# Tuning an antibody Fv against a YchJ-like protein

The target is a bacterial YchJ-like middle NTF2-like domain-containing protein.

Target sequence: MKISVNSLCPCGSLKKYKKCCKLFHDNIKKPSNALELMKSRFSAYAFEQSEYIIKTTHKDNPDFSTNISVWREEIEMFSKNTNFEKLEILNFEESEFEAFVTFKATLFQNNNDISFIEKSKFKKLDDIWLYVTGEFYDKDEKLLN

Starting Fv, numbered sequentially along each chain: VH: QVQLQESGPGLVKPSETLSLTCTVSGFSVTRDGWHWVRQAPGKGLEWLGVIFYLILEHYNTPFTSRLTISVDTSKNQFSLKLSSVTAADTAVYYCARGRASQEFHWGQGTLVTVSS VL: EIVLTQSPDFQSVTPKEKVTITCRASQSVSEWLHWYQQKPDQSPKLLIKHASELLSGIPSRFSGSGSGTDFTLTINSLEAEDAATYYCQQGSRRRATFGQGTKLEIK

The predicted pose of the binder on its target:
């Protein structure tokens, strides 16, 4: 899938990617909170920005890997096979060093609906928000928390 | 609510291929890790392997030459094939959903006996 | 490869007593250690995830603690129905490893 930097940003901001999440992916800006980080990571998957995903992942993530080339390939395979259609924020809770973002991702692979809800956990380390882990739920799940 | 149910033959002859299917309802097999675990009579739990749809497969080292795990997205199922079985492969086989840190939600288990 | 070693392998216990089961990992697994209870002829049942998070429906007498390499499952006031085999399990790097199990029996 070929995606133009002039396309609307997948994060849902209604701005062009080059004036939105590309600024994070190019290290021109850094996310100021966990919600902004989560949105920028969604866009990074859509634009095959595997290095951004790796560098914004907390070392405590259960899938954290020192084998960067294998990890990069895994991210790229997912990005390449997936159509990132929509991101909806369902909840955002943030404290000084920990945050949770619950979102619905509408995704397709070869016209198969693979959409889901995720409750993502983030931690702040040295003034930088990082992704720790997420719990996946069915796209129609009603969450109690 | 997510439900996992194993199905397949309960008896397999030595040297043949053991084939099992796990049917998943309430959640897509395209998300999370989908594991097979077995338990020989009177023994502990033995992890066999995992598949993450379109991402990766990991197999426990003793099984890398004999074990294949696959996904059928149209039926929302994942399957195990273990070739060249012997009596040592007699066990209860569990399928399981591994969440983000691979905490497991288990199927009911199915006994497979390898015997002539 | 991450190896999990449980202690003890077996314990015969009196109802109402406190029981402690330990699990040691050969290298750090951060918080990603889980505890299961398995009764005869049943699937394992997840009791505690992420070292200390008690699942809904599990009695409050169960608790877990630890991080890194040293983890503990505690039953504060043992009941007869707690007789079972207990397993720790780590899930780092999209793999899984189980401890060898701890069998609890009632005296």
């Amino acid at each position: 899938m070929k995606i133009s930097v002039n396309s609307l940003c997948p994060c849902g901001s209604l701005k062009k990617y080059k004036k939105c999440c590309k600024l994070f992916h190019d290290n021109i800006k850094k996310p100021s909170n966990a919600l902004e980080l989560m949105k920028s990571r969604f866009s990074a998957y859509a634009f095959e920005q595997s290095e951004y995903i790796i560098k914004t992942t907390h070392k405590d993530n259960p899938d954290f890997s020192t084998n960067i080339s294998v990890w990069r390939e895994e991210i790229e395979m997912f990005s390449k096979n997936t159509n990132f259609e929509k991101l909806e924020i369902l909840n955002f809770e943030e404290s000084e060093f920990e945050a949770f973002v619950t979102f619905k991702a509408t995704l397709f692979q070869n016209n198969n609906d693979i959409s889901f809800i995720e409750k993502s956990k983030f931690k702040k380390l040295d003034d930088i928000w990082l992704y720790v882990t997420g719990e996946f739920y069915d796209k129609d799940e009603k969450l109690l928390n | 609510q997510v439900q996992l149910q194993e199905s397949g033959p309960g008896l397999v002859k030595p040297s043949e291929t053991l084939s099992l299917t796990c049917t998943v309802s309430g959640f897509s097999v395209t998300r999370d890790g989908w594991h097979w675990v077995r338990q020989a009579p009177g023994k502990g739990l033995e992890w066999l392997g995992v598949i993450f749809y379109l991402i990766l497969e990991h197999y426990n080292t003793p099984f890398t030459s004999r074990l294949t795990i696959s996904v059928d997205t149209s039926k929302n199922q994942f399957s195990l094939k273990l070739s060249s079985v012997t009596a040592a492969d007699t066990a209860v086989y569990y399928c399981a959903r591994g969440r983000a840190s691979q905490e497991f939600h288990w199927g009911q288990g199915t006994l497979v006996t390898v015997s002539s | 490869e991450i190896v999990l070693t449980q202690s003890p392998d077996f314990q015969s216990v009196t109802p109402k007593e406190k029981v402690t089961i330990t699990c040691r990992a050969s290298q750090s697994v951060s918080e990603w250690l889980h505890w299961y209870q398995q009764k005869p002829d049943q699937s394992p049942k997840l009791l505690i995830k992420h070292a200390s998070e008690l699942l809904s429906g599990i009695p409050s007498r169960f608790s877990g603690s630890g991080s890194g390499t040293d983890f503990t499952l505690t039953i504060n006031s043992l009941e007869a129905e707690d007789a079972a085999t207990y397993y720790c399990q780590q899930g780092s790097r999209r793999r899984a490893t189980f401890g060898q199990g701890t069998k609890l029996e009632i005296k």

All structures and binding outcomes here are in silico predictions, not measurements.

## CDR-H2 and its neighbouring loops

Round 1 swaps F to K at VH position 52, Y to F at VH position 53 and R to N at VL position 93. The result far outperforms the start in silico and becomes the baseline. Where no binding mode was convincing before, VH K52 now forms a salt bridge with target D63, and VL N93 shares a backbone hydrogen bond with target P62. VH F53 only grazes the target. No single swap can take the credit.

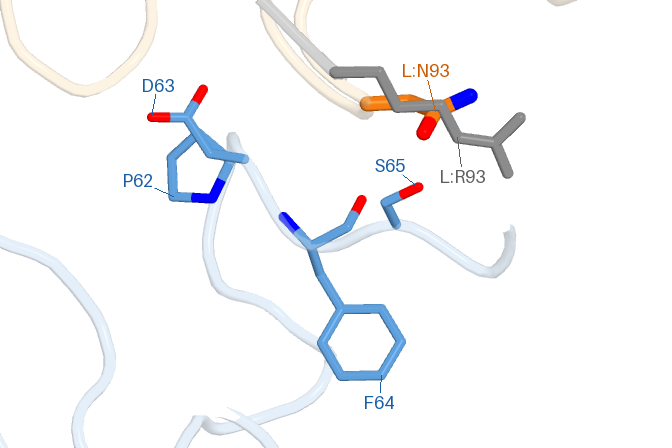
R to N at VL position 93, old side chain gray and new orange, with target P62 to S65 in blue. The close-ups each come from a single predicted structure, whose polar contacts are dashed; the discussion ignores those that don't recur across predictions.

Round 2, H to R at VH position 58, underperforms in silico. The histidine had no lasting partner, whereas the arginine pairs with target E74. Meanwhile VL S30 stops packing against target D60, which may offset the new salt bridge.

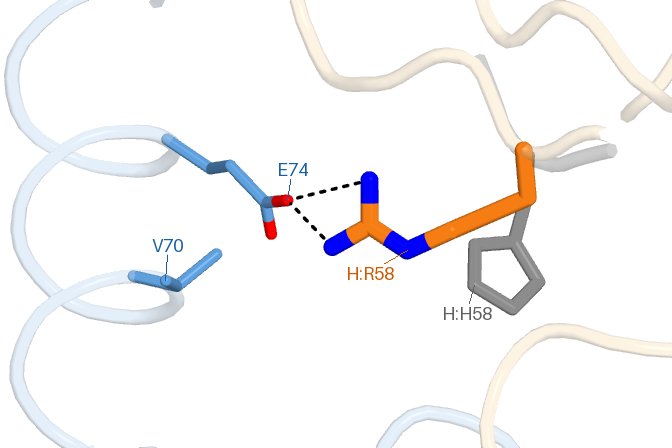
H to R at VH position 58, with target V70 and E74.

Round 3 combines L to V at VH position 56 with S to Y at VH position 101, and underperforms the baseline. Both side chains move from glancing contacts to engaging target E74, the valine by packing and the tyrosine by a hydrogen bond. VL R94 loses its backbone bond to target P62, suggesting that reaching for the helix loosens the hold on that loop.

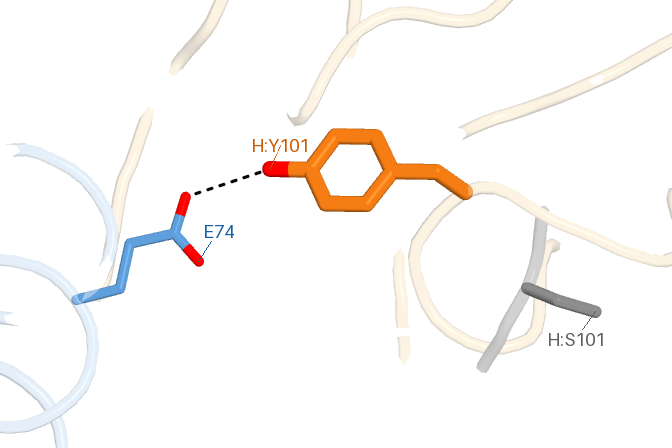
S to Y at VH position 101 near target E74, with the old binder overlaid on the new pose.

Round 4 swaps D to G at VH position 32 and A to S at VH position 100. In silico, the pair underperforms badly. The Fv shifts: VH residue 32 loses its slight touch on target F136, and VH residue 100 leaves target T133 and G134 to skim the region around V70. A flexible glycine may unsettle CDR-H1, though its effect is not isolated.

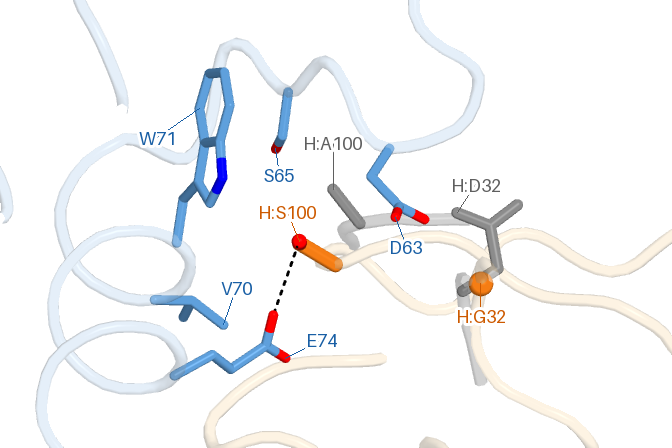
D to G at VH position 32 and A to S at VH position 100, with target D63, V70 and E74 and the old binder overlaid on the new pose.

## The VL loops and their surroundings

Round 5 makes three swaps: T to V at VH position 30, S to Y at VL position 30 and R to L at VL position 94. The variant underperforms by a wide margin and cannot be placed reliably. VH T30 had no stable contact, and VL S30 rested against target D60. VL R94 bonded to the backbone of target P62 and D63 and formed a salt bridge with E74. Leucine has neither charge nor side-chain donors, making it the likeliest culprit.

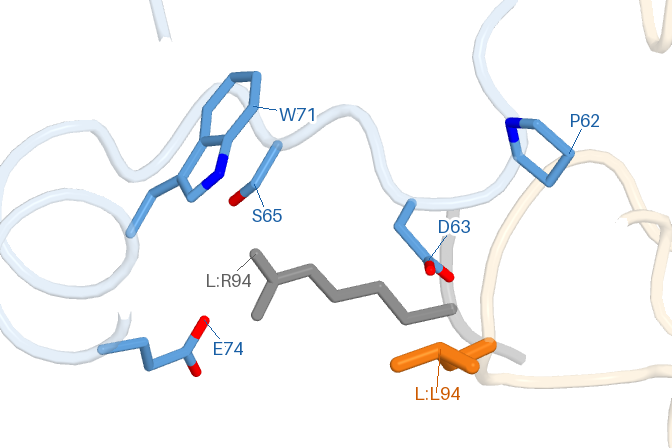
R to L at VL position 94, overlaid on the earlier pose, with target P62, D63 and E74.

Round 6, with L to G at VH position 54 and N to D at VL position 93, underperforms in silico. The aspartate keeps the backbone bond to target P62, but glycine gives up the leucine's packing against target Q109. That loss could be responsible, as could adding negative charge beside an acidic target loop.

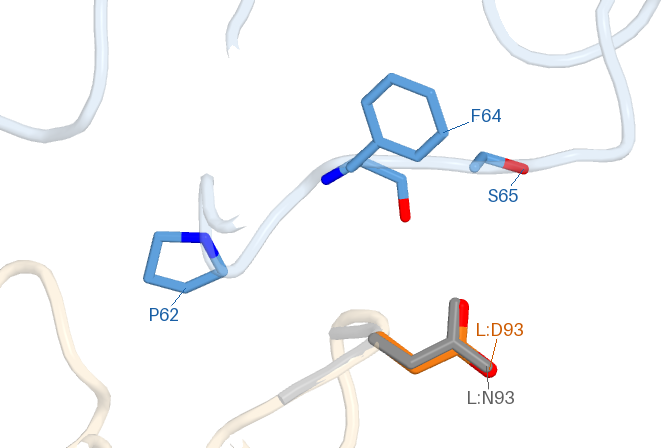
N to D at VL position 93, with target P62, F64 and S65.

Round 7 changes only G to A at VL position 91, and it underperforms severely. The glycine merely brushed target P62, yet one added methyl leaves no credible binding mode. Contacts do not explain this; CDR-L3 may need a backbone shape that glycine adopts more easily.

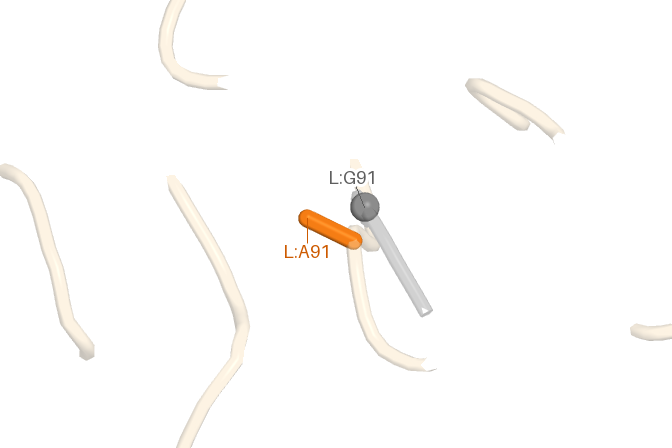
G to A at VL position 91, overlaid on the earlier pose, with no target residue near enough to draw.

Round 8 pairs S to N at VH position 101 with S to W at VL position 92. It greatly underperforms in silico. Both serines only skimmed target P62. Now the asparagine hydrogen-bonds to target T133 and the tryptophan lies across target D60, N61 and P62. These gains leave the drop unexplained: more contact need not mean better predicted binding.

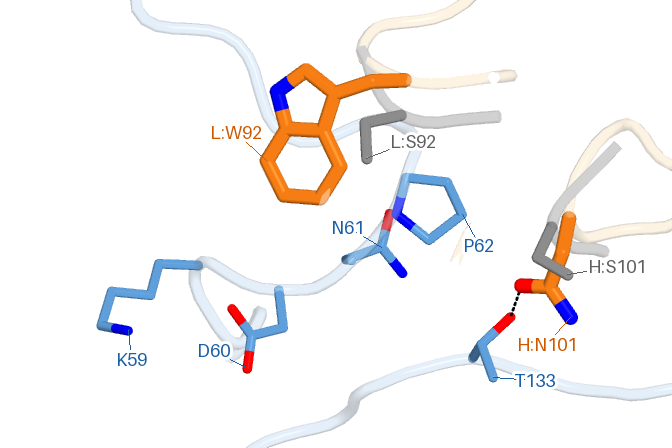
S to W at VL position 92 and S to N at VH position 101, with target K59 to P62 and T133.

Round 9, S to W at VL position 30, performs about level with the baseline and is not kept. The ring preserves packing against target D60 and reaches K59, but VL E31 now sits close to target D60. Repulsion between the two acids may cancel any gain.

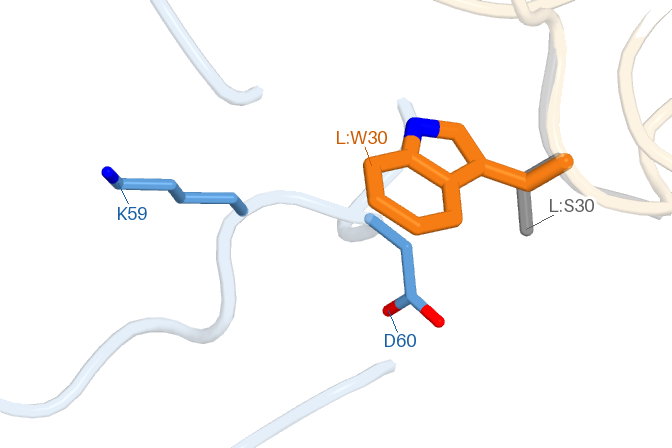
S to W at VL position 30, with target K59 and D60.

## CDR-H3 and the target strand from T133 to Y137

Round 10 swaps F to Y at VH position 53 and A to P at VH position 100. It roughly matches the baseline in silico and is set aside. Either ring only grazes the target, and proline loses the alanine's faint contacts. As the Fv shifts, VH K52 loses its salt bridge and VH R31 its aromatic packing, while VH L54, I55 and R99 pick up target N81, F78 and F136, respectively. The trade appears even.

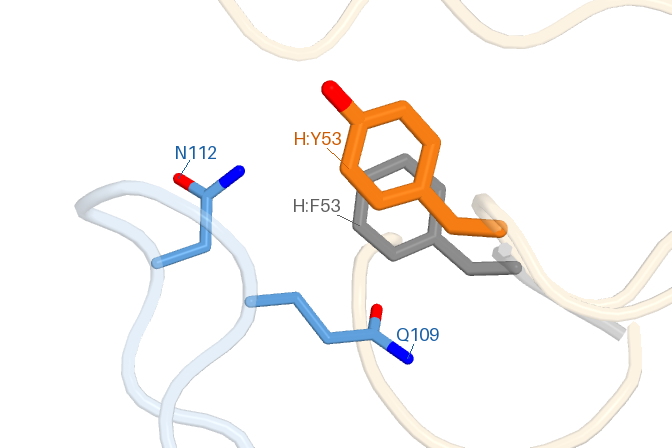
F to Y at VH position 53 near target Q109 and N112, with the old binder overlaid on the new pose.

Round 11 brings A to S at VH position 100 and Q to Y at VH position 102. It outperforms by a wide margin, and both swaps join the baseline. Serine's hydroxyl bonds to the backbone of target G134, which alanine only brushed. Tyrosine keeps glutamine's hydrogen bond to target D63 and adds packing against P62, a natural partner for an aromatic ring. The same serine featured in round 4, so its surroundings seem to matter.

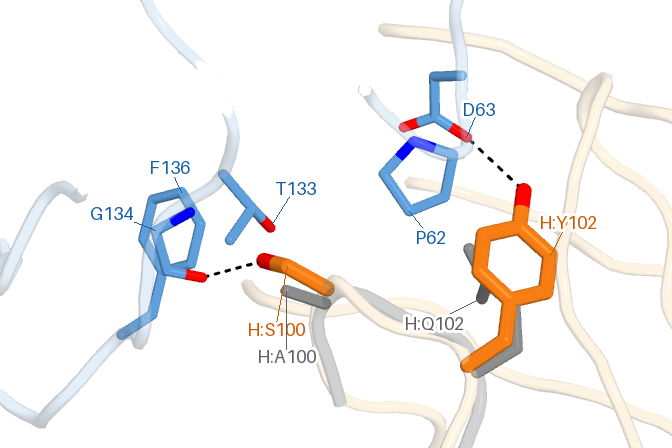
A to S at VH position 100 and Q to Y at VH position 102, with target P62, D63 and G134.

Round 12, S to G at VH position 101, outperforms in silico and is carried forward. Neither residue makes much contact itself. However, VH S100 trades its bond to target G134 for a backbone bond to T133, and VH R31 regains the packing on target F136 that it lost in round 11. Glycine probably lets the loop settle against the strand.

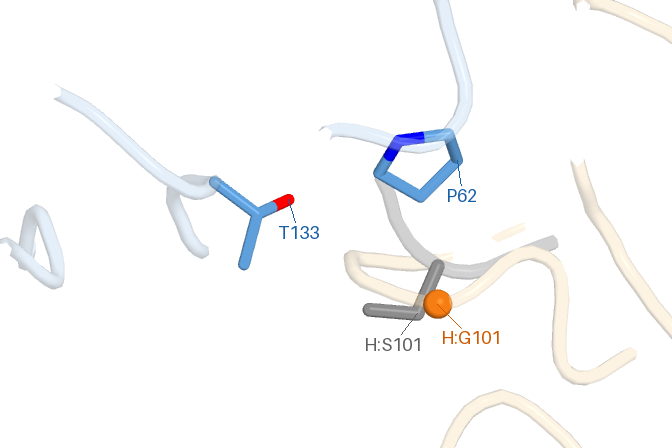
S to G at VH position 101, with target P62 and T133.

## Where VH and VL meet around target P62

Round 13 swaps R to E at VH position 97 and N to L at VL position 93, and underperforms heavily. The Fv moves, with VL L93 leaving target P62 for D63 and E74. VH residue 97 loses its light touch on target F136, and VH F27 and R31 lose aromatic partners. Either the charge reversal at the base of CDR-H3 or the hydrophobic leucine could drive the shift.

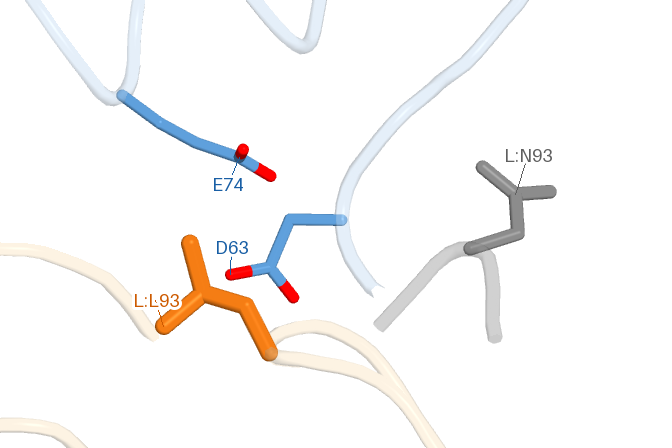
N to L at VL position 93 near target D63 and E74, with the old binder overlaid on the new pose.

Round 14 combines D to Y at VH position 32, W to Y at VL position 32 and N to R at VL position 93. The trio underperforms in silico. VL Y32 still lies against target P62 and T133 but lacks tryptophan's hydrogen bond to the D60 backbone. VL R93 keeps its backbone bond. VH Y32 finds no partner, and CDR-H1 loses packing on target F136 and Y137, so both chains may contribute.

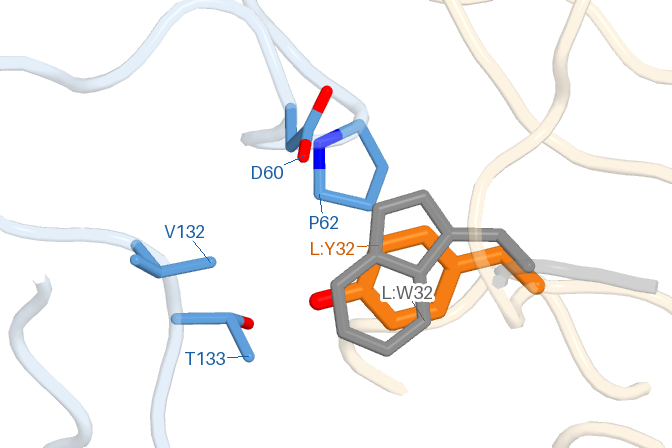
W to Y at VL position 32, with target D60, P62 and T133.

Round 15, with D to G at VH position 32 and G to Y at VL position 91, far underperforms the baseline. VH G32 makes no lasting contact. The tyrosine presses on target P62, but VL R94 loses its backbone bond there and VL K49 its salt bridge to target E135. As in round 7, a side chain at VL position 91 seems poorly tolerated.

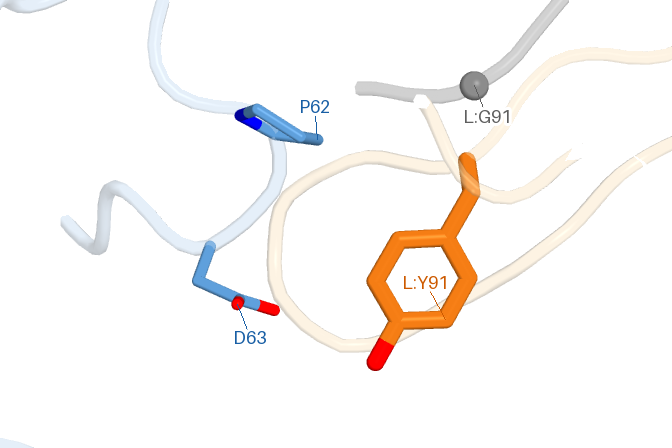
G to Y at VL position 91, with target P62 and D63.

Round 16 swaps S to T at VH position 100 and underperforms in silico. Threonine packs against target T133 and E135 and bonds to the G134 backbone, but gives up the backbone bond to T133. Its branched side chain may undo the fit reached in round 12.

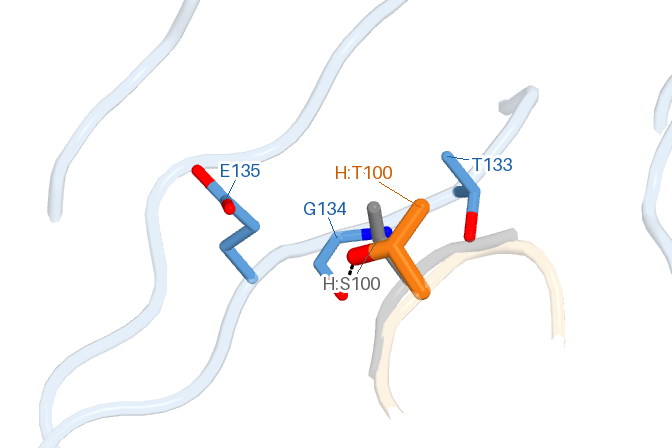
S to T at VH position 100, with target T133, G134 and E135.

Round 17 swaps T to V at VH position 30 and Y to V at VH position 102. The pair underperforms sharply. VH V30 packs against target I114 as threonine did, whereas VH V102 loses both target P62 and D63, and VH L56 also slips off D63. Removing the tyrosine's ring and hydroxyl is the likelier cause.

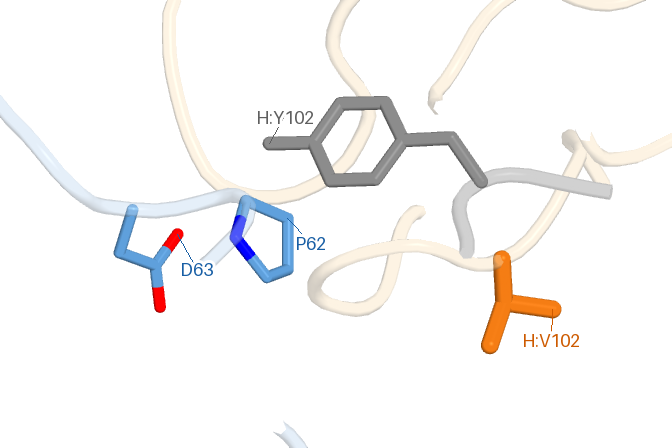
Y to V at VH position 102, with target P62 and D63.

## The whole interface

The best design is that of round 12, which also carries the swaps of rounds 1 and 11 and far outperforms the start in silico.

Its sequence: VH: QVQLQESGPGLVKPSETLSLTCTVSGFSVTRDGWHWVRQAPGKGLEWLGVIKFLILEHYNTPFTSRLTISVDTSKNQFSLKLSSVTAADTAVYYCARGRSGYEFHWGQGTLVTVSS VL: EIVLTQSPDFQSVTPKEKVTITCRASQSVSEWLHWYQQKPDQSPKLLIKHASELLSGIPSRFSGSGSGTDFTLTINSLEAEDAATYYCQQGSNRRATFGQGTKLEIK

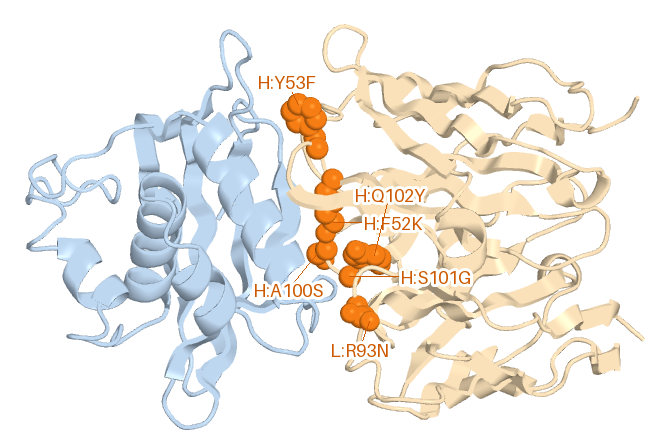
The final complex, target pale blue and binder pale orange, with side chains changed from the start as orange spheres.

The predictions favor a binder that surrounds the target loop from D60 to D63. That means a hydrogen-bonding aromatic at VH position 102, tryptophan at VL position 32, asparagine at VL position 93 and arginine at VL position 94, which also reaches target E74. Complementary charges support this core: VH K52 with target D63, VL K49 with target E135, and VL E31 with target K121 and K123.

Along the target strand, they favor a small serine and glycine at VH positions 100 and 101, with VH F27 and R31 covering target F136 and its aromatic neighbours. They argue against any side chain at VL position 91 and, less certainly, against replacing VH D32, which never changes alone. Extra bulk or new contacts with target E74 are best avoided when they cost existing contacts on the loop or strand.